Student: The target is a CsoR family transcriptional regulator from unclassified Olsenella.

Target sequence: MVERDCCRAAHKHTPRSPELKRDVTRRINRAVGQLNGIRQMVEEDRYCGDVLTQLAAVESAVKAISREVMRDHLETCVVERIQAGDTEVTGEVMDLFKKFM

Starting minibinder: DEEEEELRIRIRIIKQVFRDFIRRLRELYEEFIEEHGGDGEDVENFEREAAELFVMFKRVVIKALREALQ

The predicted pose of the binder on its target:
Amino acid sequence: MVERDCCRAAHKHTPRSPELKRDVTRRINRAVGQLNGIRQMVEEDRYCGDVLTQLAAVESAVKAISREVMRDHLETCVVERIQAGDTEVTGEVMDLFKKFM
Amino acid sequence: DEEEEELRIRIRIIKQVFRDFIRRLRELYEEFIEEHGGDGEDVENFEREAAELFVMFKRVVIKALREALQ
């Protein structure tokens, strides 16, 4: 059986661009640093309003990362599957979307 | 002639995928509204994220069509 579903492979059939990998990694590292700062704010008994504001910023940053990863998936794997005549790809896109809502 | 027919088939499949995407997204929205009662922050968030997904997927479909015509 020919493997046509790059979404199930442990590694992508189409590699991520070096630019995407650097940008996503940089955003992840920044979010980790933000979370460490928030942990310190909690340890220092900072007011909850300040902590919640910072948590909201991290949540927004993580959602932006998720959108970038989804865009890359659509522009690489999904394009390839559409071009190969795979008519079930839209169902898989919906399943992924549900996971990140 | 054989190449022309293959092109017609590819274009038809790409259009069908987009139509199916729209249908599935509408169905998902209806399920979400039924579960969450029609209004609120959760609905606004879903609508924003669904609109972004739609924009991204439309770009993919356009890209696939352009490549088929080249």

All structures and binding changes here are computed predictions, not laboratory measurements.

I need a binder at least as good as the start. Does Glu49Lys with Glu67Asn clear that bar?

Tutor: No, it is predicted to fall far short. Binder Glu49 forms a salt bridge with target Arg67 and rests against target Phe97 and Met101, while binder Glu67 hydrogen-bonds to target Gln83. The variant cannot be placed reliably. Lysine may repel the arginine, but either replacement could be responsible.

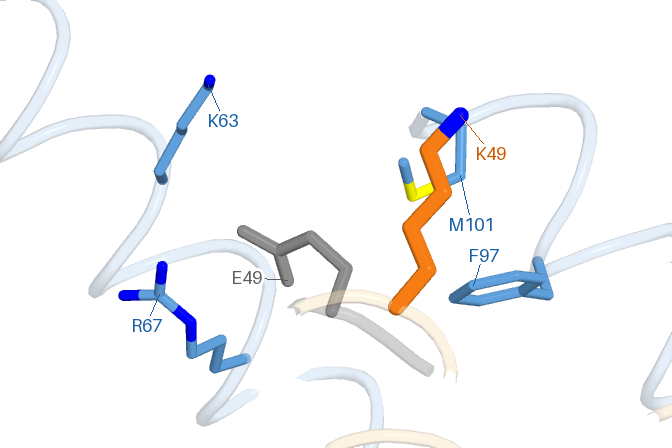
Glu49Lys, overlaid on the earlier pose, with the old side chain gray, the new one orange, and target Arg67, Phe97 and Met101 blue. These views use one predicted model apiece and draw its polar contacts as dashes; only those that persist from model to model count as bonds in the text.

Student: How do Arg24Thr and Phe46Ile affect the bound state?

Tutor: The modelled complex is greatly destabilised. Binder Arg24 hydrogen-bonds to target Thr90 and lies along Gly91 and Met94; binder Phe46 meets target Phe97 and Met101. No dependable arrangement emerges afterwards, perhaps because the shorter, branched side chains cannot reach those partners.

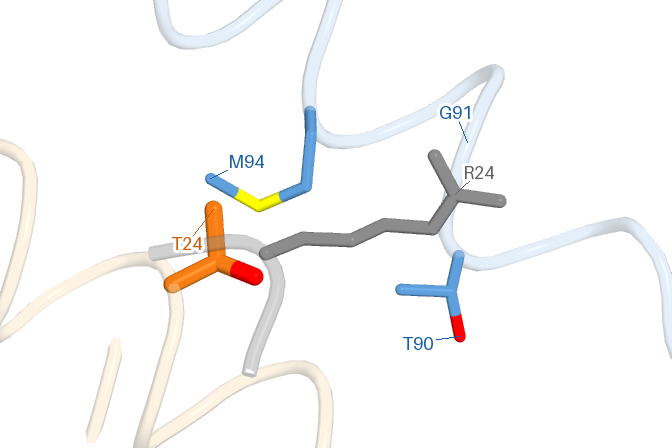
Arg24Thr beside target Thr90, Gly91 and Met94.

Student: Does Arg24Lys with Leu28Tyr enhance binding?

Tutor: Yes, predicted binding improves, and both replacements carry forward. Binder Lys24 preserves arginine's contacts, including the hydrogen bond. Binder Tyr28 keeps leucine's contacts with target Phe97 and Lys98 and adds Met94, while binder Phe57 gains target Val93. The broad ring may cover this patch better, though its contribution is not isolated.

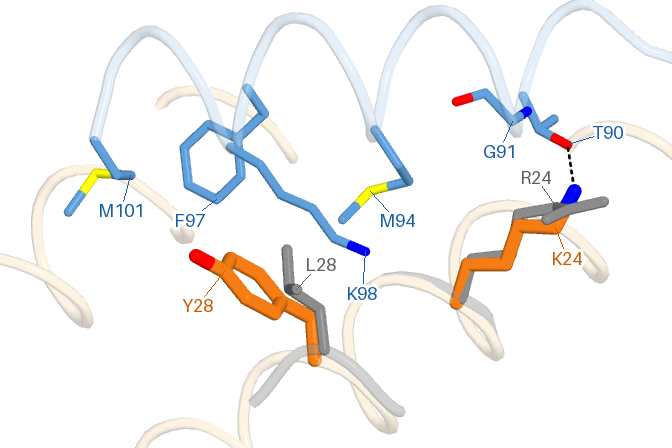
Arg24Lys and Leu28Tyr with target Thr90, Met94, Phe97 and Lys98.

Student: Gain, loss or no change from Arg10Lys with Ala64Asn?

Tutor: A predicted gain, making this the best design so far. Binder Ala64 only grazes target Ile82 and Gln83, whereas asparagine settles against Val79 and Ile82, plausibly filling spare room. Neither side chain at binder position 10 has a steady partner. Binder Gln16 gains target Thr87, although binder Ile14 and Phe21 lose contacts.

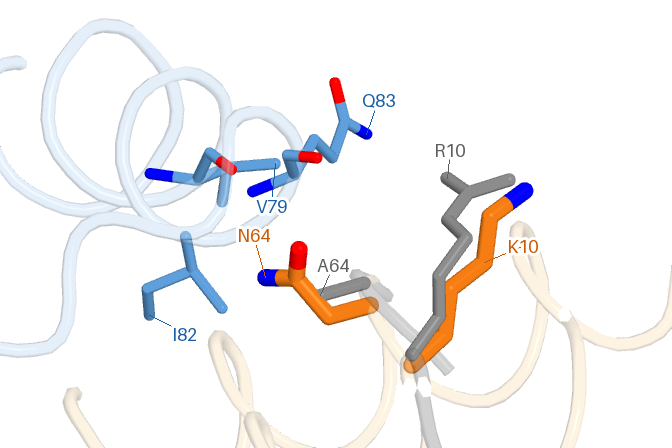
Ala64Asn and Arg10Lys with target Val79, Ile82 and Gln83.

Student: Does Glu49Asp with Val60Ile at least match the best design so far?

Tutor: No, its computed binding is far weaker. Binder Asp49 forms salt bridges with target Lys63 and Arg67, but loses glutamate's contacts with target Phe100 and Met101. Binder position 60 trades target Val79 for Glu75, and nearby contacts with target Ile82 and Gln83 disappear. Extra charge pairing apparently cannot make up for the disturbed fit.

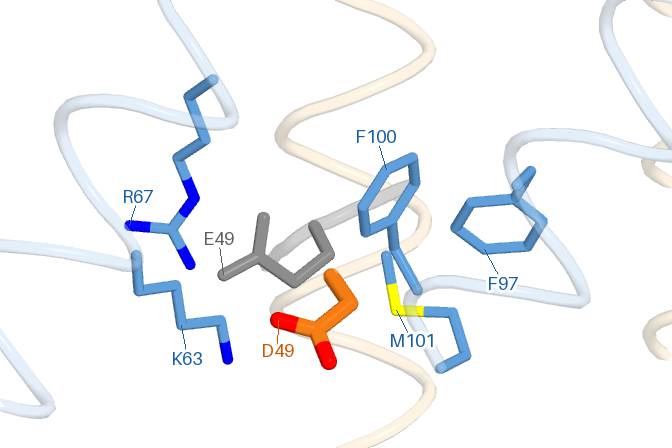
Glu49Asp among target Lys63, Arg67, Phe97, Phe100 and Met101.

Student: What happens to the bound state with Lys24Arg, Glu49Asp and Leu53Arg?

Tutor: It is strongly destabilised in the prediction, leaving no trustworthy placement. Binder Leu53 lies against target Phe97, where a charged arginine is probably costly. Shortening binder Glu49 may also weaken that patch. Arginine at binder position 24 is less suspect, since the starting design accommodates it.

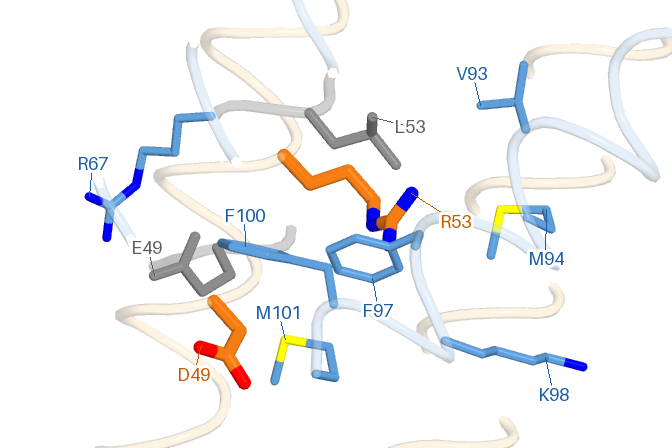
Glu49Asp and Leu53Arg, overlaid on the earlier pose, with target Arg67, Val93 and Phe97.

Student: Does the variant with Ile13Leu and Tyr28Ile bind more tightly?

Tutor: No, expected binding drops sharply. Binder Ile13 sits against target Gly85, which leucine only brushes. Binder Ile28 retains target Met94 and Lys98 but loses Phe97. Both leucine and tyrosine at that position reach the target's ring, so the difficulty may be isoleucine's shape.

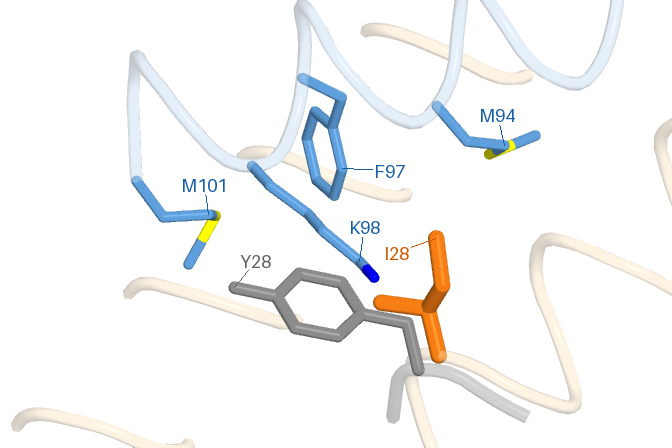
Tyr28Ile facing target Met94, Phe97 and Lys98.

Student: Is Lys24Asp with Phe46Tyr a gain, a loss or neither?

Tutor: A large predicted loss. Binder Asp24 still touches target Met94 but gives up Gly91 and the hydrogen bond to Thr90. Binder Tyr46 keeps phenylalanine's partners. That points toward the short, acidic aspartate, although tyrosine's added hydroxyl could also carry a cost.

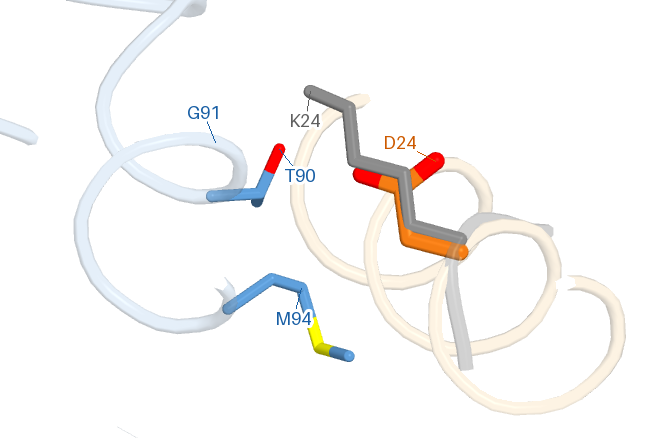
Lys24Asp near target Thr90, Gly91 and Met94.

Student: Can Val17Ile, Glu52Ile and Glu67Arg together equal the best design so far?

Tutor: Yes, they are predicted to surpass it, and all carry forward. Binder Ile17 keeps target Ile82 and Thr87 while offering more nonpolar surface. Binder Ile52 leans against target Arg67 in place of a salt bridge. The binder's own new Arg67 pairs with target Glu80 and touches Gln83 without the former hydrogen bond. Binder Lys10, Ile14 and Phe21 also gain contacts, so the benefit may be shared.

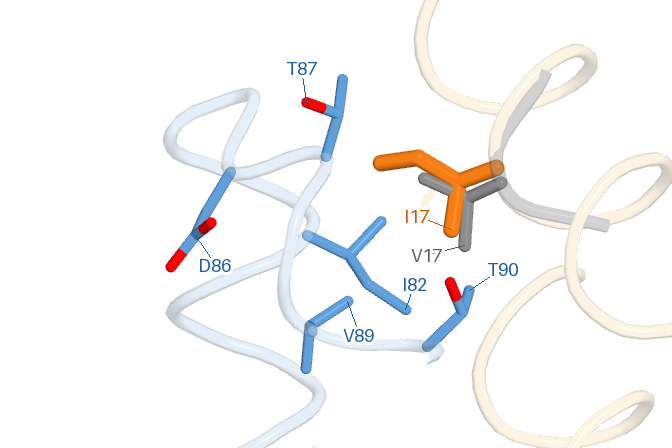
Val17Ile with target Ile82, Thr87 and Thr90.

Student: How would you characterise the impact of Leu25Phe and Met56Glu on the complex?

Tutor: It is predicted to be much less stable. Binder Phe25 keeps target Met94 but loses Phe97. Binder Met56 lies against target Arg71 and Leu74; glutamate gains a salt bridge to that arginine, but leaves the leucine and approaches target Glu75. Repulsion and lost nonpolar contact probably outweigh the new pairing.

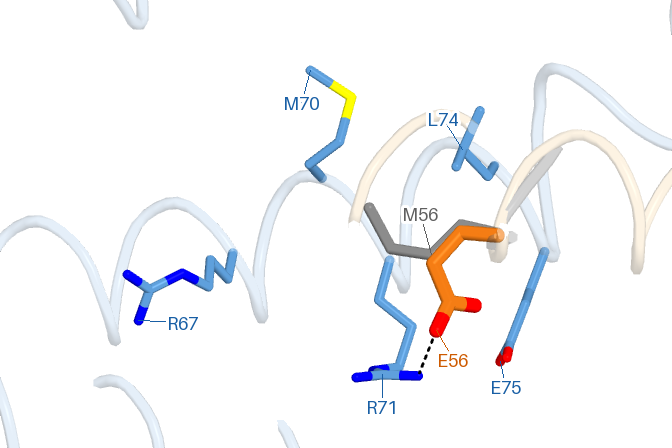
Met56Glu beside target Arg71, Leu74 and Glu75.

Student: Do Leu25Ser, Met56Trp and Arg67Val enhance binding?

Tutor: No, they greatly reduce modelled binding, and the new contacts are too uncertain to describe. Serine may uncover target Met94 and Phe97, tryptophan may crowd target Arg71 and Leu74, and valine cannot form the salt bridge to target Glu80. Their effects cannot be separated.

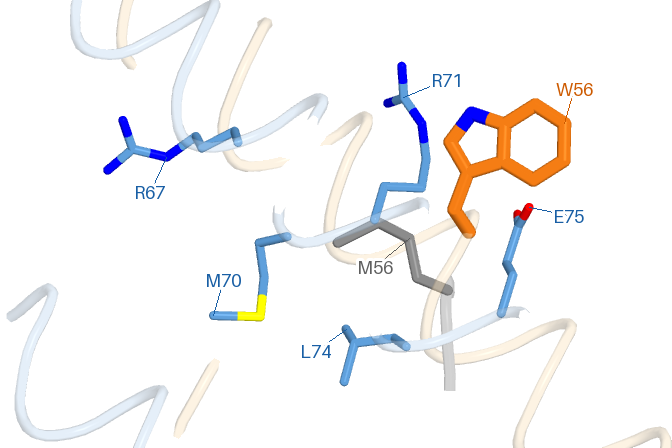
Met56Trp with target Met70, Arg71 and Leu74.

Student: Gain, loss or no change from Met56Ile with Lys63Met?

Tutor: Essentially no predicted change, so neither is kept. Binder Ile56 still meets target Arg71 and Leu74, and binder Met63 touches target Val79 as lysine does. These contacts seem to depend on nonpolar surface that either side chain can supply.

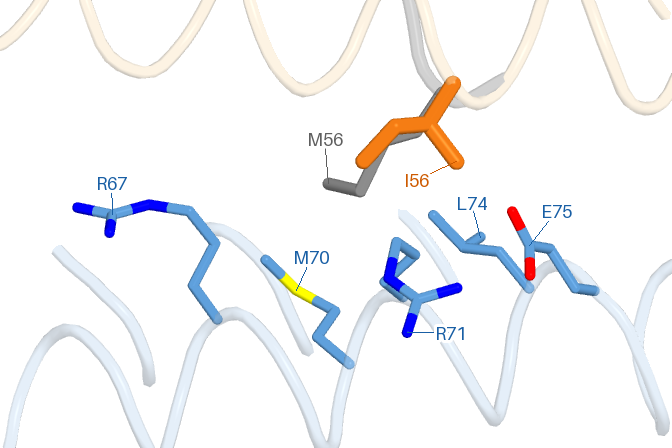
Met56Ile facing target Arg71, Leu74 and Glu75.

Student: Is the variant with Phe21Arg and Asn64Asp at least as good as the best design so far?

Tutor: No, it is predicted to be far worse, with no reliable docking arrangement. Binder Phe21 covers target Thr90 and Met94. Binder Asn64 touches target Val79 and Ile82 and hydrogen-bonds to the backbone of Gln83. Both replacements bring charge to largely nonpolar surroundings, which is probably unfavorable, and aspartate lacks asparagine's hydrogen-bond donor.

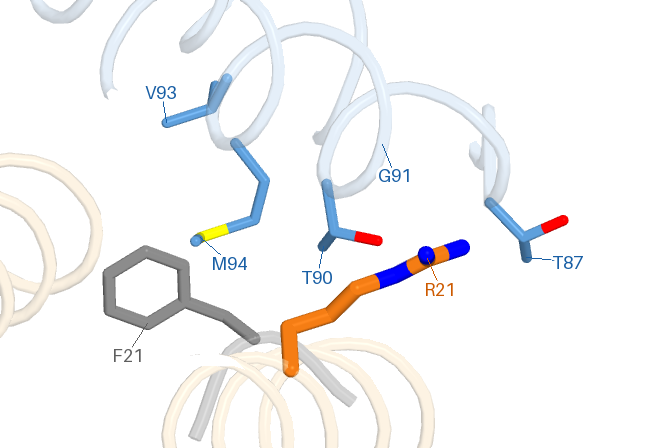
Phe21Arg, overlaid on the earlier pose, with target Thr90, Val93 and Met94.

Student: What do Lys24Leu, Val60Ile and Asn64Tyr do to the bound state?

Tutor: They severely destabilise it in the model. Binder Leu24 loses the hydrogen bond to target Thr90, and binder Tyr64 loses the one to target Gln83, though both stay in contact. Binder Ile60 again leaves target Val79. Added hydrophobic bulk seems a poor substitute for those specific interactions.

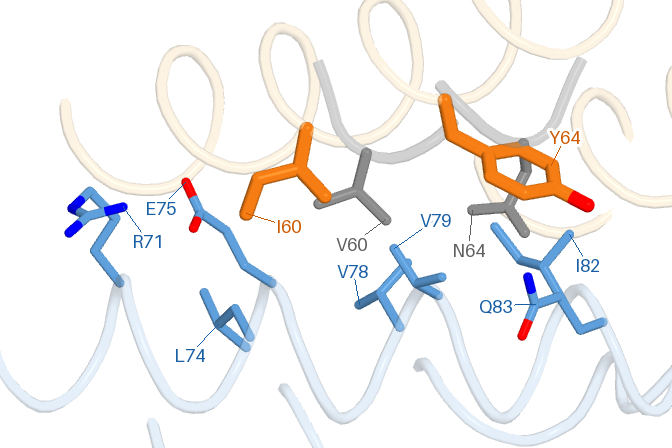
Val60Ile and Asn64Tyr along target Leu74, Val79, Ile82 and Gln83.

Student: Is binding enhanced by Phe21Asn, Leu25Val and Asn45Glu?

Tutor: No, predicted binding is far weaker, and the binder's placement becomes uncertain. Binder Phe21 and Leu25 together cover target Thr90, Met94 and Phe97, so shrinking both plausibly hollows out the interface. Binder Asn45 only skims target Lys63 and Met101, making it a less likely cause.

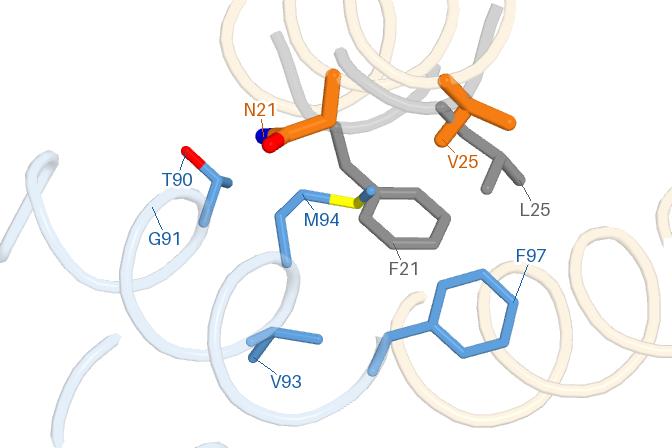
Leu25Val and Phe21Asn, overlaid on the earlier pose, with target Thr90, Met94 and Phe97.

Student: Does Phe21Leu with Ile52Trp bring a gain, a loss or no change?

Tutor: A large computed loss. Binder Leu21 keeps target Thr90 and Met94, and binder Trp52 adds target Met70 and Phe100. However, binder Lys10, Ile14 and Met56 lose target Gln83, Ile82 and Leu74, respectively. Redistributing bulk may shift the binder, gaining local contact at the expense of the wider fit.

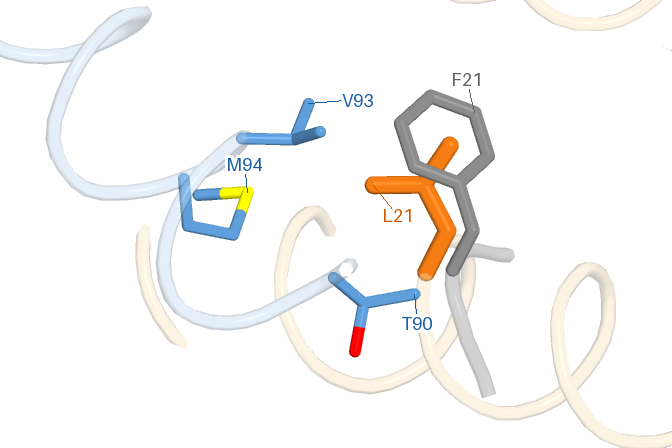
Phe21Leu beside target Thr90, Val93 and Met94.

Student: Do Glu49Asn, Asn64His and Arg67Gln clear the bar set by the best design so far?

Tutor: No, the prediction puts them far below it. Binder Asn49 loses the salt bridge to target Arg67, and binder Gln67 loses the one to target Glu80. Binder His64 gives up target Val79 and the backbone hydrogen bond to Gln83. Weakened polar anchors at both ends are a plausible explanation.

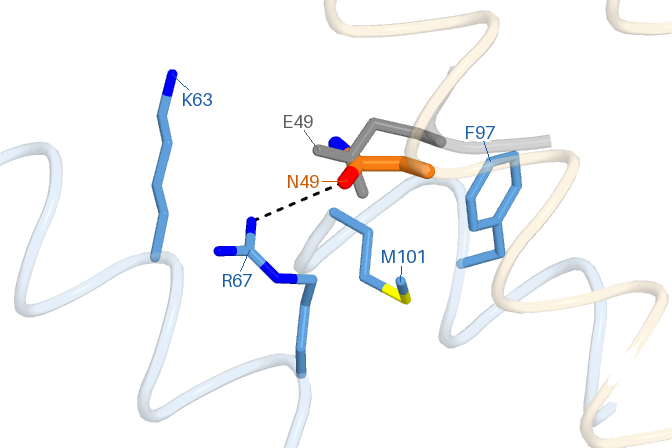
Glu49Asn with target Lys63, Arg67, Phe97 and Met101.

Student: How does the bound state respond to Asn45Met with Ala68Gly?

Tutor: It is predicted to be greatly destabilised. Both binder positions have little target contact before or after, so their own contacts do not explain this. Glycine may loosen the end of the binder's second helix. Elsewhere, binder Lys10, Ile13 and Ile14 lose their partners, while binder Tyr28 and Phe32 gain target Met101.

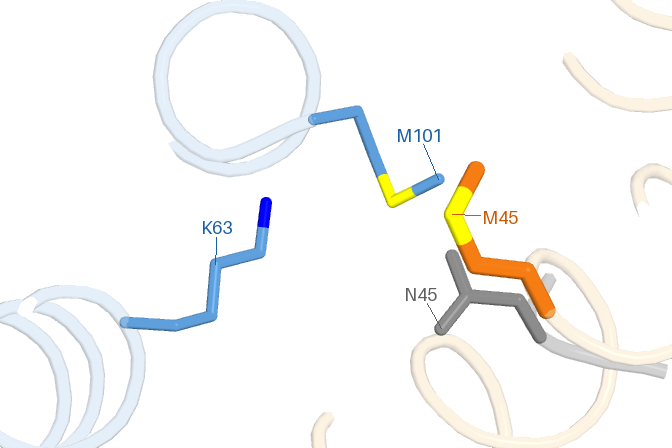
Asn45Met near target Lys63 and Met101.

Student: Does Ile17Thr with Arg67Val strengthen binding?

Tutor: No, it reduces predicted binding. Binder Thr17 keeps target Ile82 but loses Thr87. Binder Val67 gives up the salt bridge to target Glu80 and scarcely reaches Gln83. Neighboring contacts also disappear, suggesting that this end of the interface loosens.

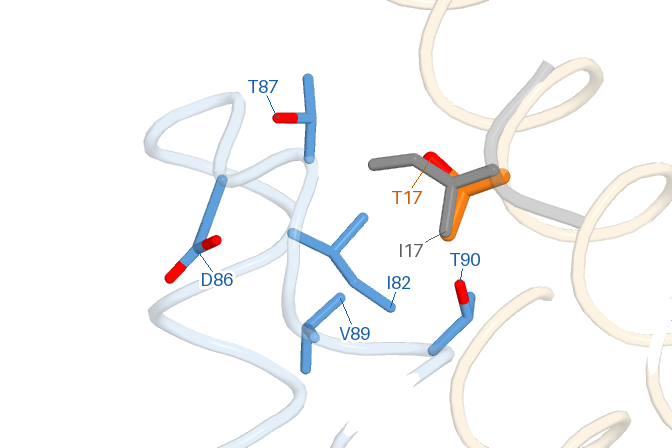
Ile17Thr with target Ile82, Thr87 and Thr90.

Student: Which design is best overall?

Tutor: The one combining Arg10Lys, Val17Ile, Arg24Lys, Leu28Tyr, Glu52Ile, Ala64Asn and Glu67Arg. It is predicted to bind far better than the start, with a confidently modelled interface.

Final sequence: DEEEEELRIKIRIIKQIFRDFIRKLREYYEEFIEEHGGDGEDVENFEREAAILFVMFKRVVIKNLRRALQ

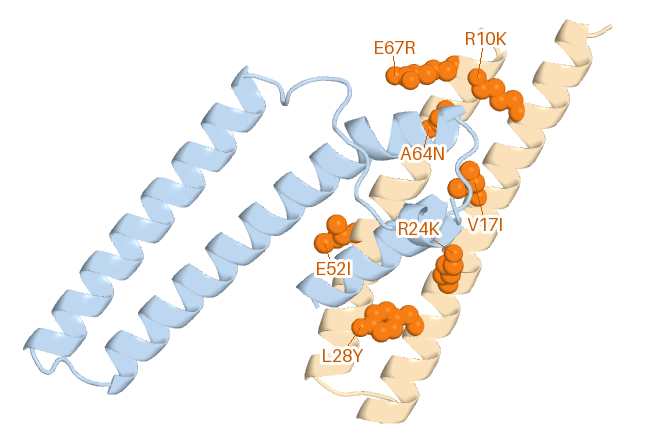
The final complex, with the target pale blue, the binder pale orange, and side chains that differ from the start as orange spheres.

Student: What does this target want from a binder?

Tutor: The predictions favor a closely fitted, largely nonpolar face across both helices. Binder Phe21, Leu25, Tyr28, Phe46 and Leu53 cover the target patch around Met94 and Phe97. Binder Ile14, Ile17 and Phe57 surround target Ile82, and binder Val60 meets target Leu74 and Val79. Binder position 56 appears to accept methionine or isoleucine.

They also favor polar anchors with suitable reach: binder Lys24 to target Thr90, binder Glu49 to target Arg67, binder Asn64 to the backbone of target Gln83, and binder Arg67 to target Glu80.

They disfavor putting charge into the nonpolar face, shrinking its central side chains, and shortening or neutralising the anchors. Added bulk is no sure remedy, since variants with tryptophan at binder position 52 or 56, or isoleucine at 60, all fare poorly. Because every variant combines replacements, these preferences for individual positions remain inferences.